Student: What is the target, and where does the binder sit on it?

Tutor: It is a protein from Gammaproteobacteria, annotated as containing the C-terminal domain of the microcin J25-processing protein McjB; our sequence may be just one domain. The binder, a nanobody, covers two helical stretches and their neighboring loops. The binding effects and structures we discuss are all model predictions, not experimental findings.

Student: Here are the sequences, each numbered sequentially along its chain.

Target: MINEEWFSELETVLFVLEGCQVDCDGMTYLVSHLLKQANVEHCCMFGYVTEKSSGDVVTPHCWITLPGDYIVDLRLRMWLGDFDHIPHGVFKSSCTPDIVYEGKGLRDSNLDVDTLDMMSDGRLSHVKVPSLFY

Starting nanobody: QVQLQESGGGLVQPGGSLRLSCAASGSIFSIYLMGWYRQVPGKERELVATISRSGYTRFADSARGRFTISRGNAKNTVYLQMNNLKPEDTAVYYCWSLTFGGGPRETWGQGTQVTVSS

Co-folded model of the target and the binder:
């Protein structure tokens, strides 16, 4: 079982990618590549996100699901605003009940590492996913 | 559907220069990468140069220092300035782009011939 400290460490290293000029789809494949390198189970998702209180819907949207009901999303605030109640980073979905993610899994991309590194403006090679601990 | 249109190829003497241009049309999504590949008959396509939306660039070793790449994001255009051309630069040059729309999508132009001969 992956502990909560690991998810916090993951968030910290992934923030290196925040400044990349990619939307949610590009970010999803960059993060997925890093997770694959670390042998971390995950699913890339494509769908939409609803803020229940406002009725606002972000579509299309991409994110990652991790074990333990964790979500990786560095791009939702781009659409719903830079507010504390809008989740950002690596977070447990049960902690944000007003924000509902709905989607389907994406197939793995066949993009090579050089292409992904270019998408990240060379940042990808400087990010290392922390080792898993129980 | 993204469509790529190249221009600027031709015949040039060794040591000369050419400027290739490529315009992308038909994309409703941001084009993350644009670039140039080249192919000599009977060989695989090889990278020449790529450029990201922010202007981050990568060059093949054979092009480094002799070629420059630039990009106009508002018009989705990419340019390859090729200087000090050598006979080994003779190839068909293809414009290339990467975008997303439910998954990654590469697009290639039809190619433009560059011939460097004495």
């Amino acid at each position: 079982m992956i502990n909560e400290e690991w998810f916090s460490e993951l968030e910290t290293v992934l923030f290196v990618l925040e400044g990349c000029q990619v939307d949610c789809d590009g970010m999803t494949y960059l993060v997925s590549h890093l997770l694959k390198q670390a042998n971390v189970e995950h699913c890339c998702m494509f769908g939409y996100v609803t803020e229940k209180s406002s009725g606002d819907v972000v579509t299309p949207h991409c994110w990652i699901t991790l074990p333990g009901d964790y979500i990786v999303d560095l791009r939702l605030r781009m659409w719903l605003g830079d507010f504390d109640h809008i989740p950002h980073g690596v977070f447990k979905s049960s902690c944000t009940p007003d924000i509902v993610y709905e989607g389907k899994g994406l197939r793995d991309s066949n993009l090579d590492v050089d292409t992904l590194d270019m998408m990240s403006d060379g940042r990808l090679s400087h990010v290392k996913v922390p080792s898993l601990f129980y | 559907q993204v469509q790529l249109q190249e221009s600027g190829g031709g015949l040039v003497q060794p040591g000369g220069s050419l400027r290739l241009s490529c315009a992308a049309s038909g994309s409703i999504f941001s084009i993350y990468l644009m670039g140039w590949y080249r192919q000599v008959p009977g060989k695989e396509r090889e990278l020449v140069a790529t450029i990201s939306r922010s202007g981050y660039t990568r060059f093949a070793d054979s092009a480094r220092g002799r070629f420059t790449i630039s990009r106009g994001n508002a018009k989705n255009t990419v340019y390859l300035q090729m200087n000090n051309l050598k006979p080994e630069d003779t190839a068909v040059y293809y414009c290339w782009s990467l975008t997303f729309g439910g998954g990654p999508r590469e697009t290639w132009g039809q190619g433009t011939q560059v011939t460097v001969s004495s």

How do they meet?

Tutor: The target offers a greasy patch of Leu111, Met118 and Met119, with Tyr29 nearby, flanked by aspartates 23, 25, 114, 117 and 121. The nanobody reaches it with Tyr32 and Leu33 in CDR1, Ser52, Arg53, Ser54, Tyr56 and Arg58 in CDR2, and Leu98, Phe100 and Pro104 in CDR3. Swaps are always in the nanobody, and each candidate is compared with the reference, the best design so far.

Student: What does Tyr56Lys do?

Tutor: It is predicted to destabilize the complex. The tyrosine lies against the target's Met118, Asp121 and Gly122, whereas lysine keeps only Asp121. The nanobody's Arg58 also loses a hydrogen bond to the target's Asp114 backbone. A flexible chain probably covers this surface less well than a flat ring.

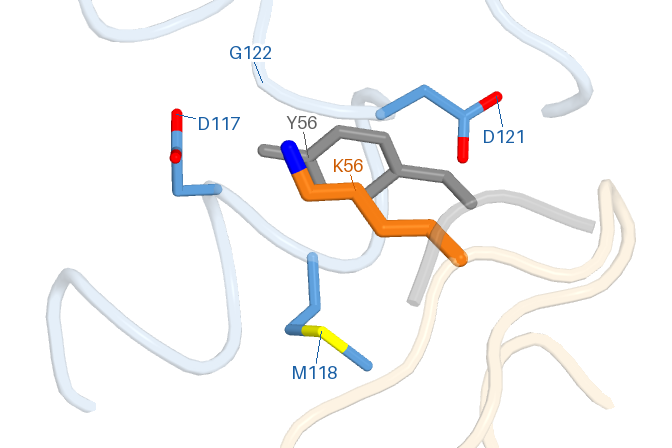
Tyr56Lys, with the old side chain in gray, the new one in orange, and target residues Asp117, Met118, Asp121 and Gly122 in blue. Throughout, dashed lines are the polar contacts of just the one model drawn; the description keeps to bonds found in a majority of the models.

Student: And Arg58Asn, further along CDR2?

Tutor: Predicted binding is weaker. Arginine forms salt bridges with the target's Asp114 and Asp117 and leans on Met118; asparagine retains only the Met118 contact, and some packing elsewhere loosens. A short, neutral side chain seems a poorer match for this acidic edge.

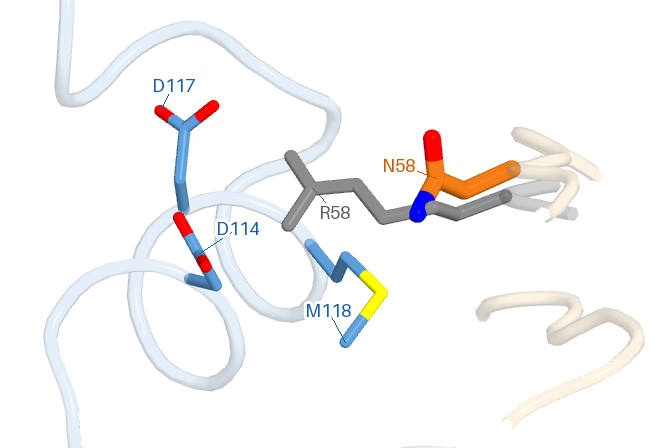
Arg58Asn beside the target's Asp114, Asp117 and Met118.

Student: What about Tyr32Ile + Ser52Trp + Tyr56Phe + Leu98His?

Tutor: That candidate is predicted to destabilize the complex greatly, and it has no reliable placement on the target. In the reference, Tyr32 hydrogen-bonds to the target's Asp25 and the backbone of Asp23, Ser52 bonds to Asp121, and Leu98 rests on Leu111 and Met119. With all three CDRs altered, no single swap can be blamed.

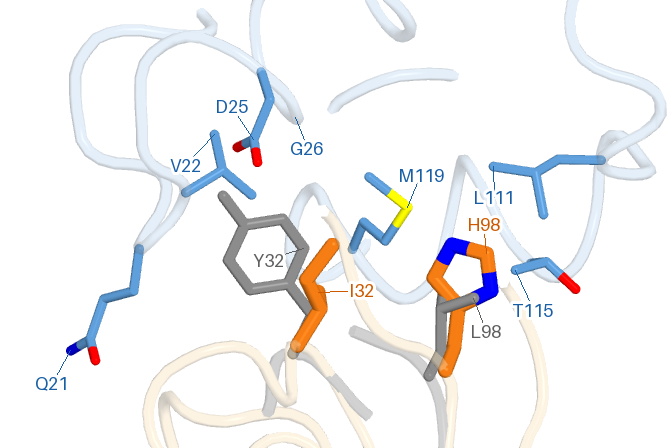
Tyr32Ile and Leu98His, laid onto the reference pose, near target residues including Val22, Asp25, Leu111 and Met119.

Student: How does Gly103Asn fare in CDR3?

Tutor: Predicted binding is essentially unchanged, so the reference stays. Glycine only grazes the target's Tyr29, and asparagine forms a hydrogen bond to it. That bond may simply replace one with water, for little net gain.

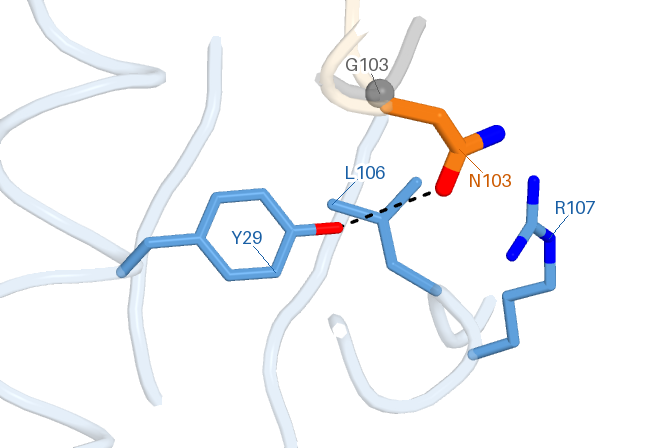
Gly103Asn with the target's Tyr29, Leu106 and Arg107.

Student: Suppose we take Tyr32Gly + Arg58His + Thr99Glu + Pro104Val.

Tutor: Predicted binding weakens, and the nanobody sits differently. Glycine at 32 merely brushes the target's Asp25. Histidine at 58 gives up the salt bridges and bonds to the target's backbone at Gln21 and Met118, while valine at 104 trades the target's Leu111 for Leu106. Position 99 has no lasting contact either way. These contacts belong to another pose, so they say little about each swap alone.

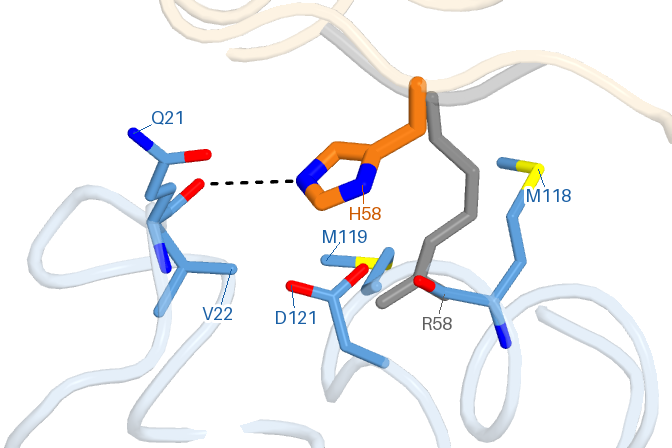
Arg58His, with the old binder laid onto the new pose, near the target's Gln21, Val22, Met118, Met119 and Asp121.

Student: And Ser30Ala + Tyr32Met + Ser52Gln + Gly101His?

Tutor: Predicted binding is much weaker, with no dependable pose. Ser30 and Gly101 only skim the target's Asp23 and Asp25, respectively, while Tyr32 and Ser52 supply hydrogen bonds. Replacing that second pair is a plausible cause, though the combination cannot establish it.

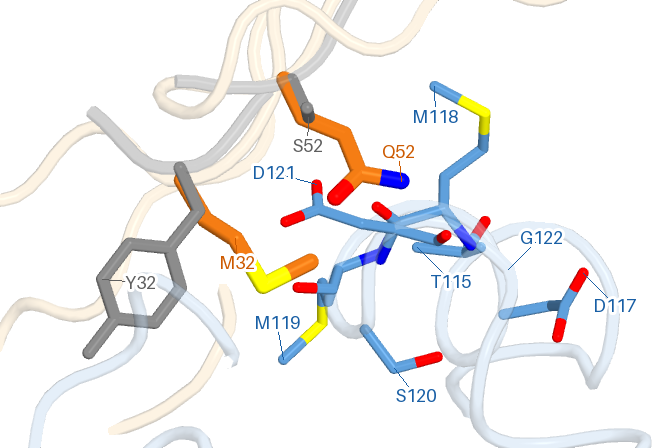
Tyr32Met and Ser52Gln, laid onto the reference pose, with target residues including Met118, Met119 and Asp121.

Student: What happens with Ser54Gly?

Tutor: It is predicted to stabilize the complex and becomes the reference. Serine touches the target's Gln21 and hydrogen-bonds to Asp121; glycine hardly reaches either. However, the nanobody's Arg53 gains a salt bridge to the target's Asp23, Ser52 settles against Met118, and Tyr32 against Asp25. Glycine's small size and backbone freedom may let its neighbors fit better, outweighing the lost bond.

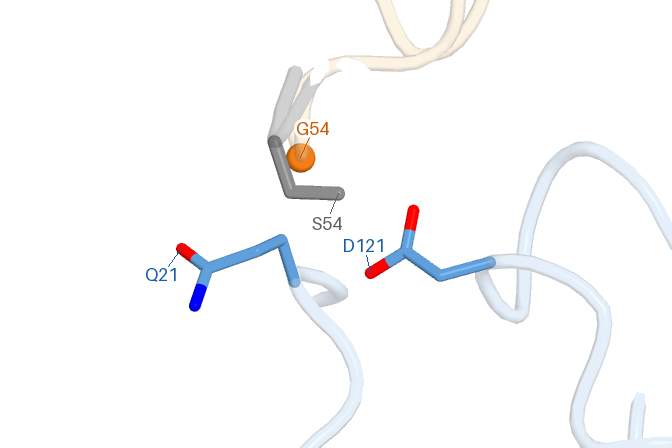
Ser54Gly with the target's Gln21 and Asp121.

Student: With Gly54 in place, what does Leu33Phe do?

Tutor: It is predicted to destabilize the complex severely, leaving no trustworthy pose. Leucine nestles against the target's Thr115, Met118 and Met119. Phenylalanine is also hydrophobic, but its larger, rigid ring may not fit that space.

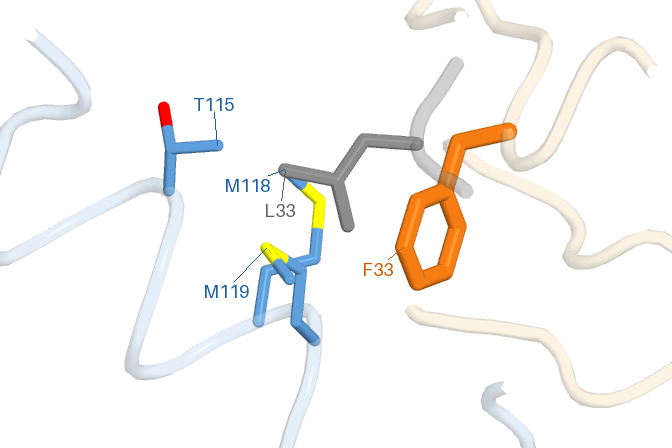
Leu33Phe with the target's Thr115, Met118 and Met119.

Student: How about Tyr32Arg?

Tutor: Predicted binding is far weaker. Arginine forms salt bridges with the target's Asp23 and Asp25, but loses tyrosine's packing on Val22, Gly26 and Met119, along with its backbone hydrogen bonds. The nanobody's Leu98 also comes off the target's Met119. Charge pairing apparently cannot replace a ring that both fills the space and presents a hydroxyl.

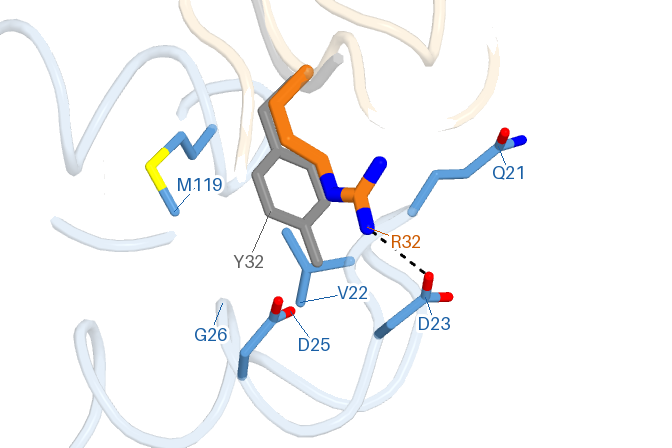
Tyr32Arg among the target's Val22, Asp23, Asp25, Gly26 and Met119.

Student: And the same substitution in CDR2, Tyr56Arg?

Tutor: The complex is predicted to be less stable. Arginine keeps contact with the target's Met118 and Asp121, bonds to the Asp121 backbone and pairs with Asp117, but leaves Gly122. Meanwhile the nanobody's Arg58 loses its own bridge to Asp117, and Ser52 and Leu98 lose some packing. The new salt bridge may only displace an existing one.

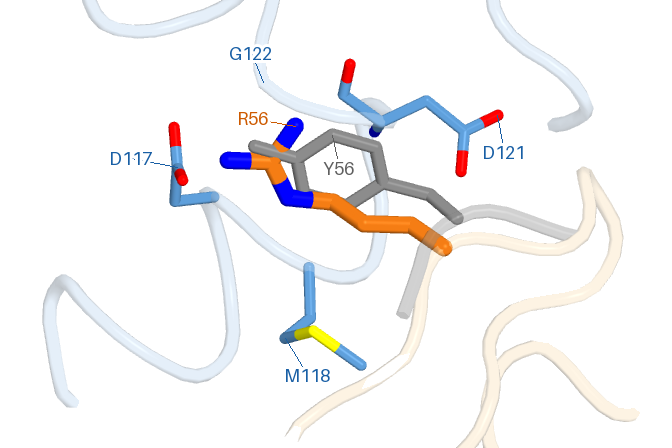
Tyr56Arg with the target's Asp117, Met118, Asp121 and Gly122.

Student: What does Arg53Leu give?

Tutor: Weaker predicted binding. Arginine lies along the target's Gln21 and pairs with Asp23. Leucine cannot make that salt bridge and scarcely meets Gln21, and the nanobody's Arg58 loses its bridge to the target's Asp117 too. This polar spot seems to offer a hydrophobic side chain little.

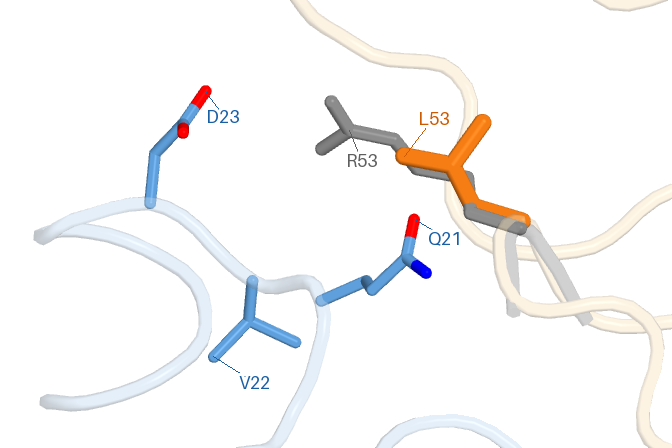
Arg53Leu near the target's Gln21, Val22 and Asp23.

Student: What about a polar residue there, Arg53Thr?

Tutor: This swap is also predicted to destabilize the complex. Threonine preserves the packing on the target's Gln21 but not the bridge to Asp23, which points to arginine's charge and reach as the useful features.

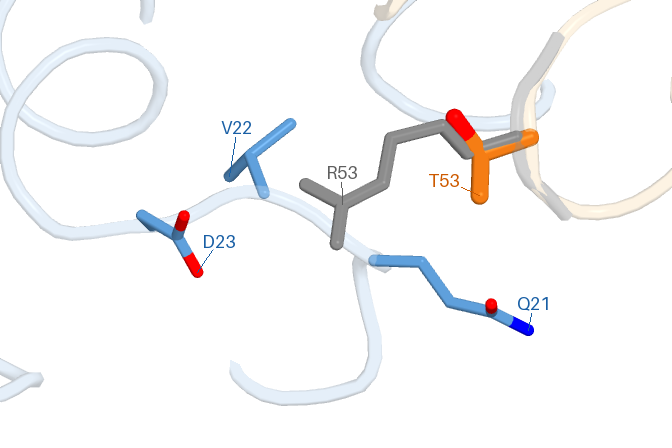
Arg53Thr near the target's Gln21, Val22 and Asp23.

Student: And Arg53Asp?

Tutor: Predicted binding is much weaker, and the pose becomes uncertain. The swap puts a negative charge where arginine pairs with the target's Asp23. Repulsion would explain why it fares worse than either neutral replacement.

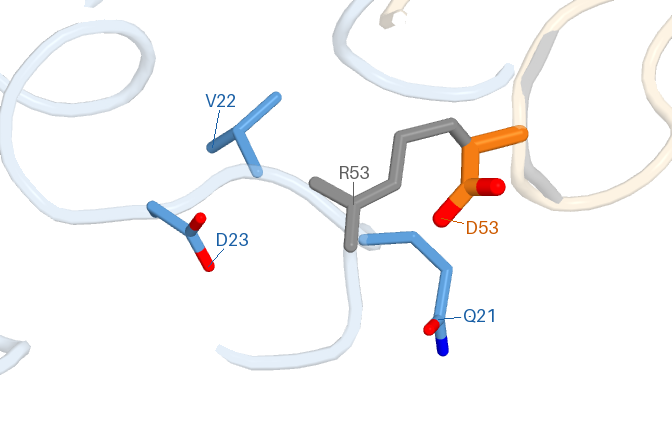
Arg53Asp near the target's Gln21, Val22 and Asp23.

Student: Back in CDR3, how does Phe100Met do?

Tutor: Predicted binding is stronger, making this the new reference. Methionine touches the same target residues as phenylalanine: Asp25, Tyr29, Leu111 and Met119. The backbone of the nanobody's Gly101 also gains a hydrogen bond to Asp25. Perhaps the flexible chain keeps the hydrophobic contact while letting the loop settle.

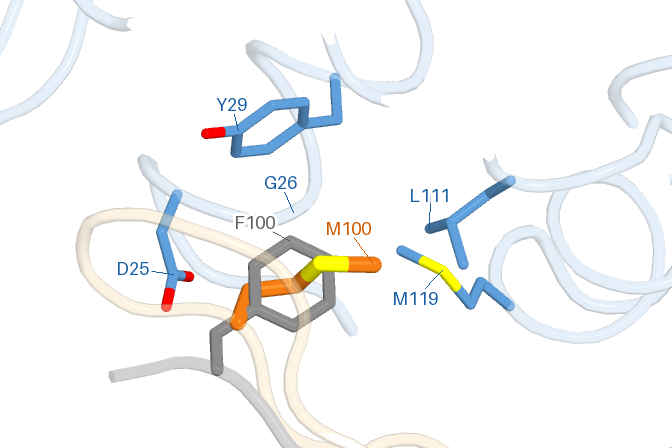
Phe100Met among the target's Asp25, Gly26, Tyr29, Leu111 and Met119.

Student: Adding to Gly54 and Met100, what about Phe29Tyr + Ser30Gly + Arg58Lys + Thr99Ser?

Tutor: Together they are predicted to stabilize the complex, and all four enter the reference. The contacts do not explain why. The nanobody's position 29 loses a faint touch on the target's Asp25, position 30 loses a hydrogen bond to Asp23, and position 99 still has no lasting partner. Lysine at 58 stays on the target's Met118 without the bridge to Asp114, and Gly101's backbone bond disappears. No one swap can be credited, but a salt bridge at 58 is evidently dispensable in this combination.

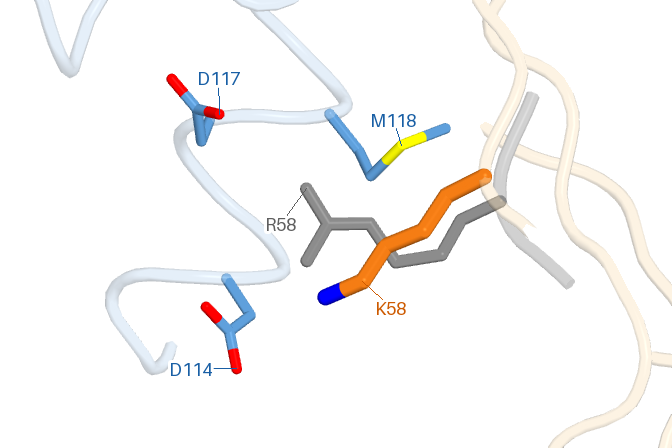
Arg58Lys beside the target's Asp114, Asp117 and Met118.

Student: On that reference, what does Tyr56Asn do?

Tutor: It is predicted to destabilize the complex substantially. Asparagine reaches only the target's Asp121, leaving Met118 and Gly122. As with lysine and arginine here, the likely cost is losing the ring's broad coverage.

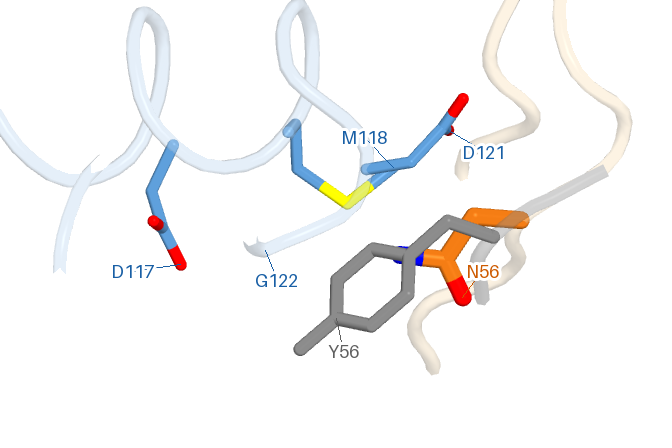
Tyr56Asn with the target's Asp117, Met118, Asp121 and Gly122.

Student: And Tyr32Asp?

Tutor: Predicted binding weakens. Tyrosine's hydrogen bonds and packing give way to a glancing contact with the target's Met119. Aspartate is short and shares the charge of the target's Asp23 and Asp25. Since arginine fares even worse here, lost shape is a likelier common cause than charge.

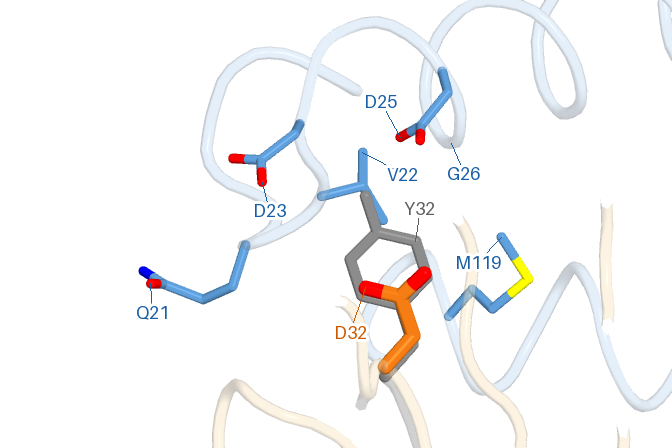
Tyr32Asp among the target's Val22, Asp23, Asp25, Gly26 and Met119.

Student: What about Ser52Asn + Gly54Ala + Tyr56Phe + Met100Leu?

Tutor: Predicted binding is far weaker. Asparagine at 52 keeps the bond to the target's Asp121 and adds one to the Met118 backbone, and alanine at 54 meets Gln21. Phenylalanine at 56 loses the target's Gly122, while leucine at 100 exchanges Leu111 for Asp25, to which the nanobody's Gly101 bonds again. These modest shifts do not account for so large a drop, and no swap is isolated.

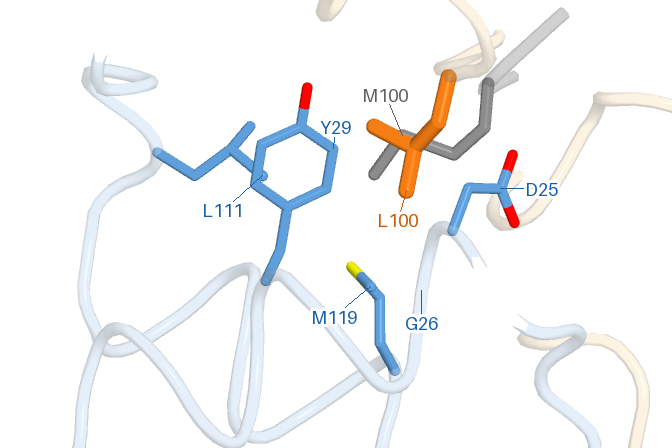
Met100Leu among the target's Asp25, Gly26, Tyr29, Leu111 and Met119.

Student: Which design comes out best overall?

Tutor: The one carrying Phe29Tyr + Ser30Gly + Ser54Gly + Arg58Lys + Thr99Ser + Phe100Met. Its predicted binding is much stronger than the starting nanobody's, and its interface is modelled with confidence.

Final nanobody: QVQLQESGGGLVQPGGSLRLSCAASGSIYGIYLMGWYRQVPGKERELVATISRGGYTKFADSARGRFTISRGNAKNTVYLQMNNLKPEDTAVYYCWSLSMGGGPRETWGQGTQVTVSS

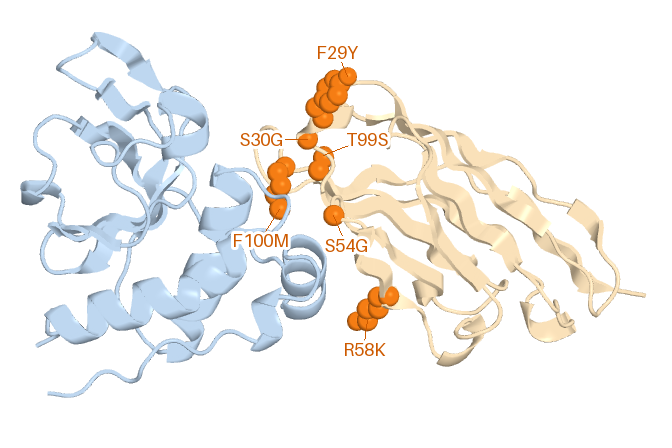
The whole final complex, with the target in pale blue, the binder in pale orange, and side chains that differ from the start as orange spheres.

Student: So what does this target want from a binder?

Tutor: The predictions favor close coverage of its hydrophobic patch, with well-placed polar partners around it. Keep the nanobody's Tyr32, which packs on the target's Val22, Gly26 and Met119 while bonding to Asp23 and Asp25, and Tyr56, which spans Met118, Asp121 and Gly122. Position 53 prefers arginine, facing the target's Asp23, with a small Ser52 bonding to Asp121 and glycine at 54. Leucine at 33 suits the target's two methionines, while Leu98, a flexible Met100 and Pro104 gather around its Leu111, the latter two also meeting its Tyr29. At 58, a long, positive side chain over the target's Met118 appears suitable.

The predictions argue against a bulky ring at 33, a neutral or especially an acidic residue at 53, and trading either key tyrosine for a charged or small polar residue. Even on this acidic surface, a new salt bridge or hydrogen bond is not expected to make up for lost packing.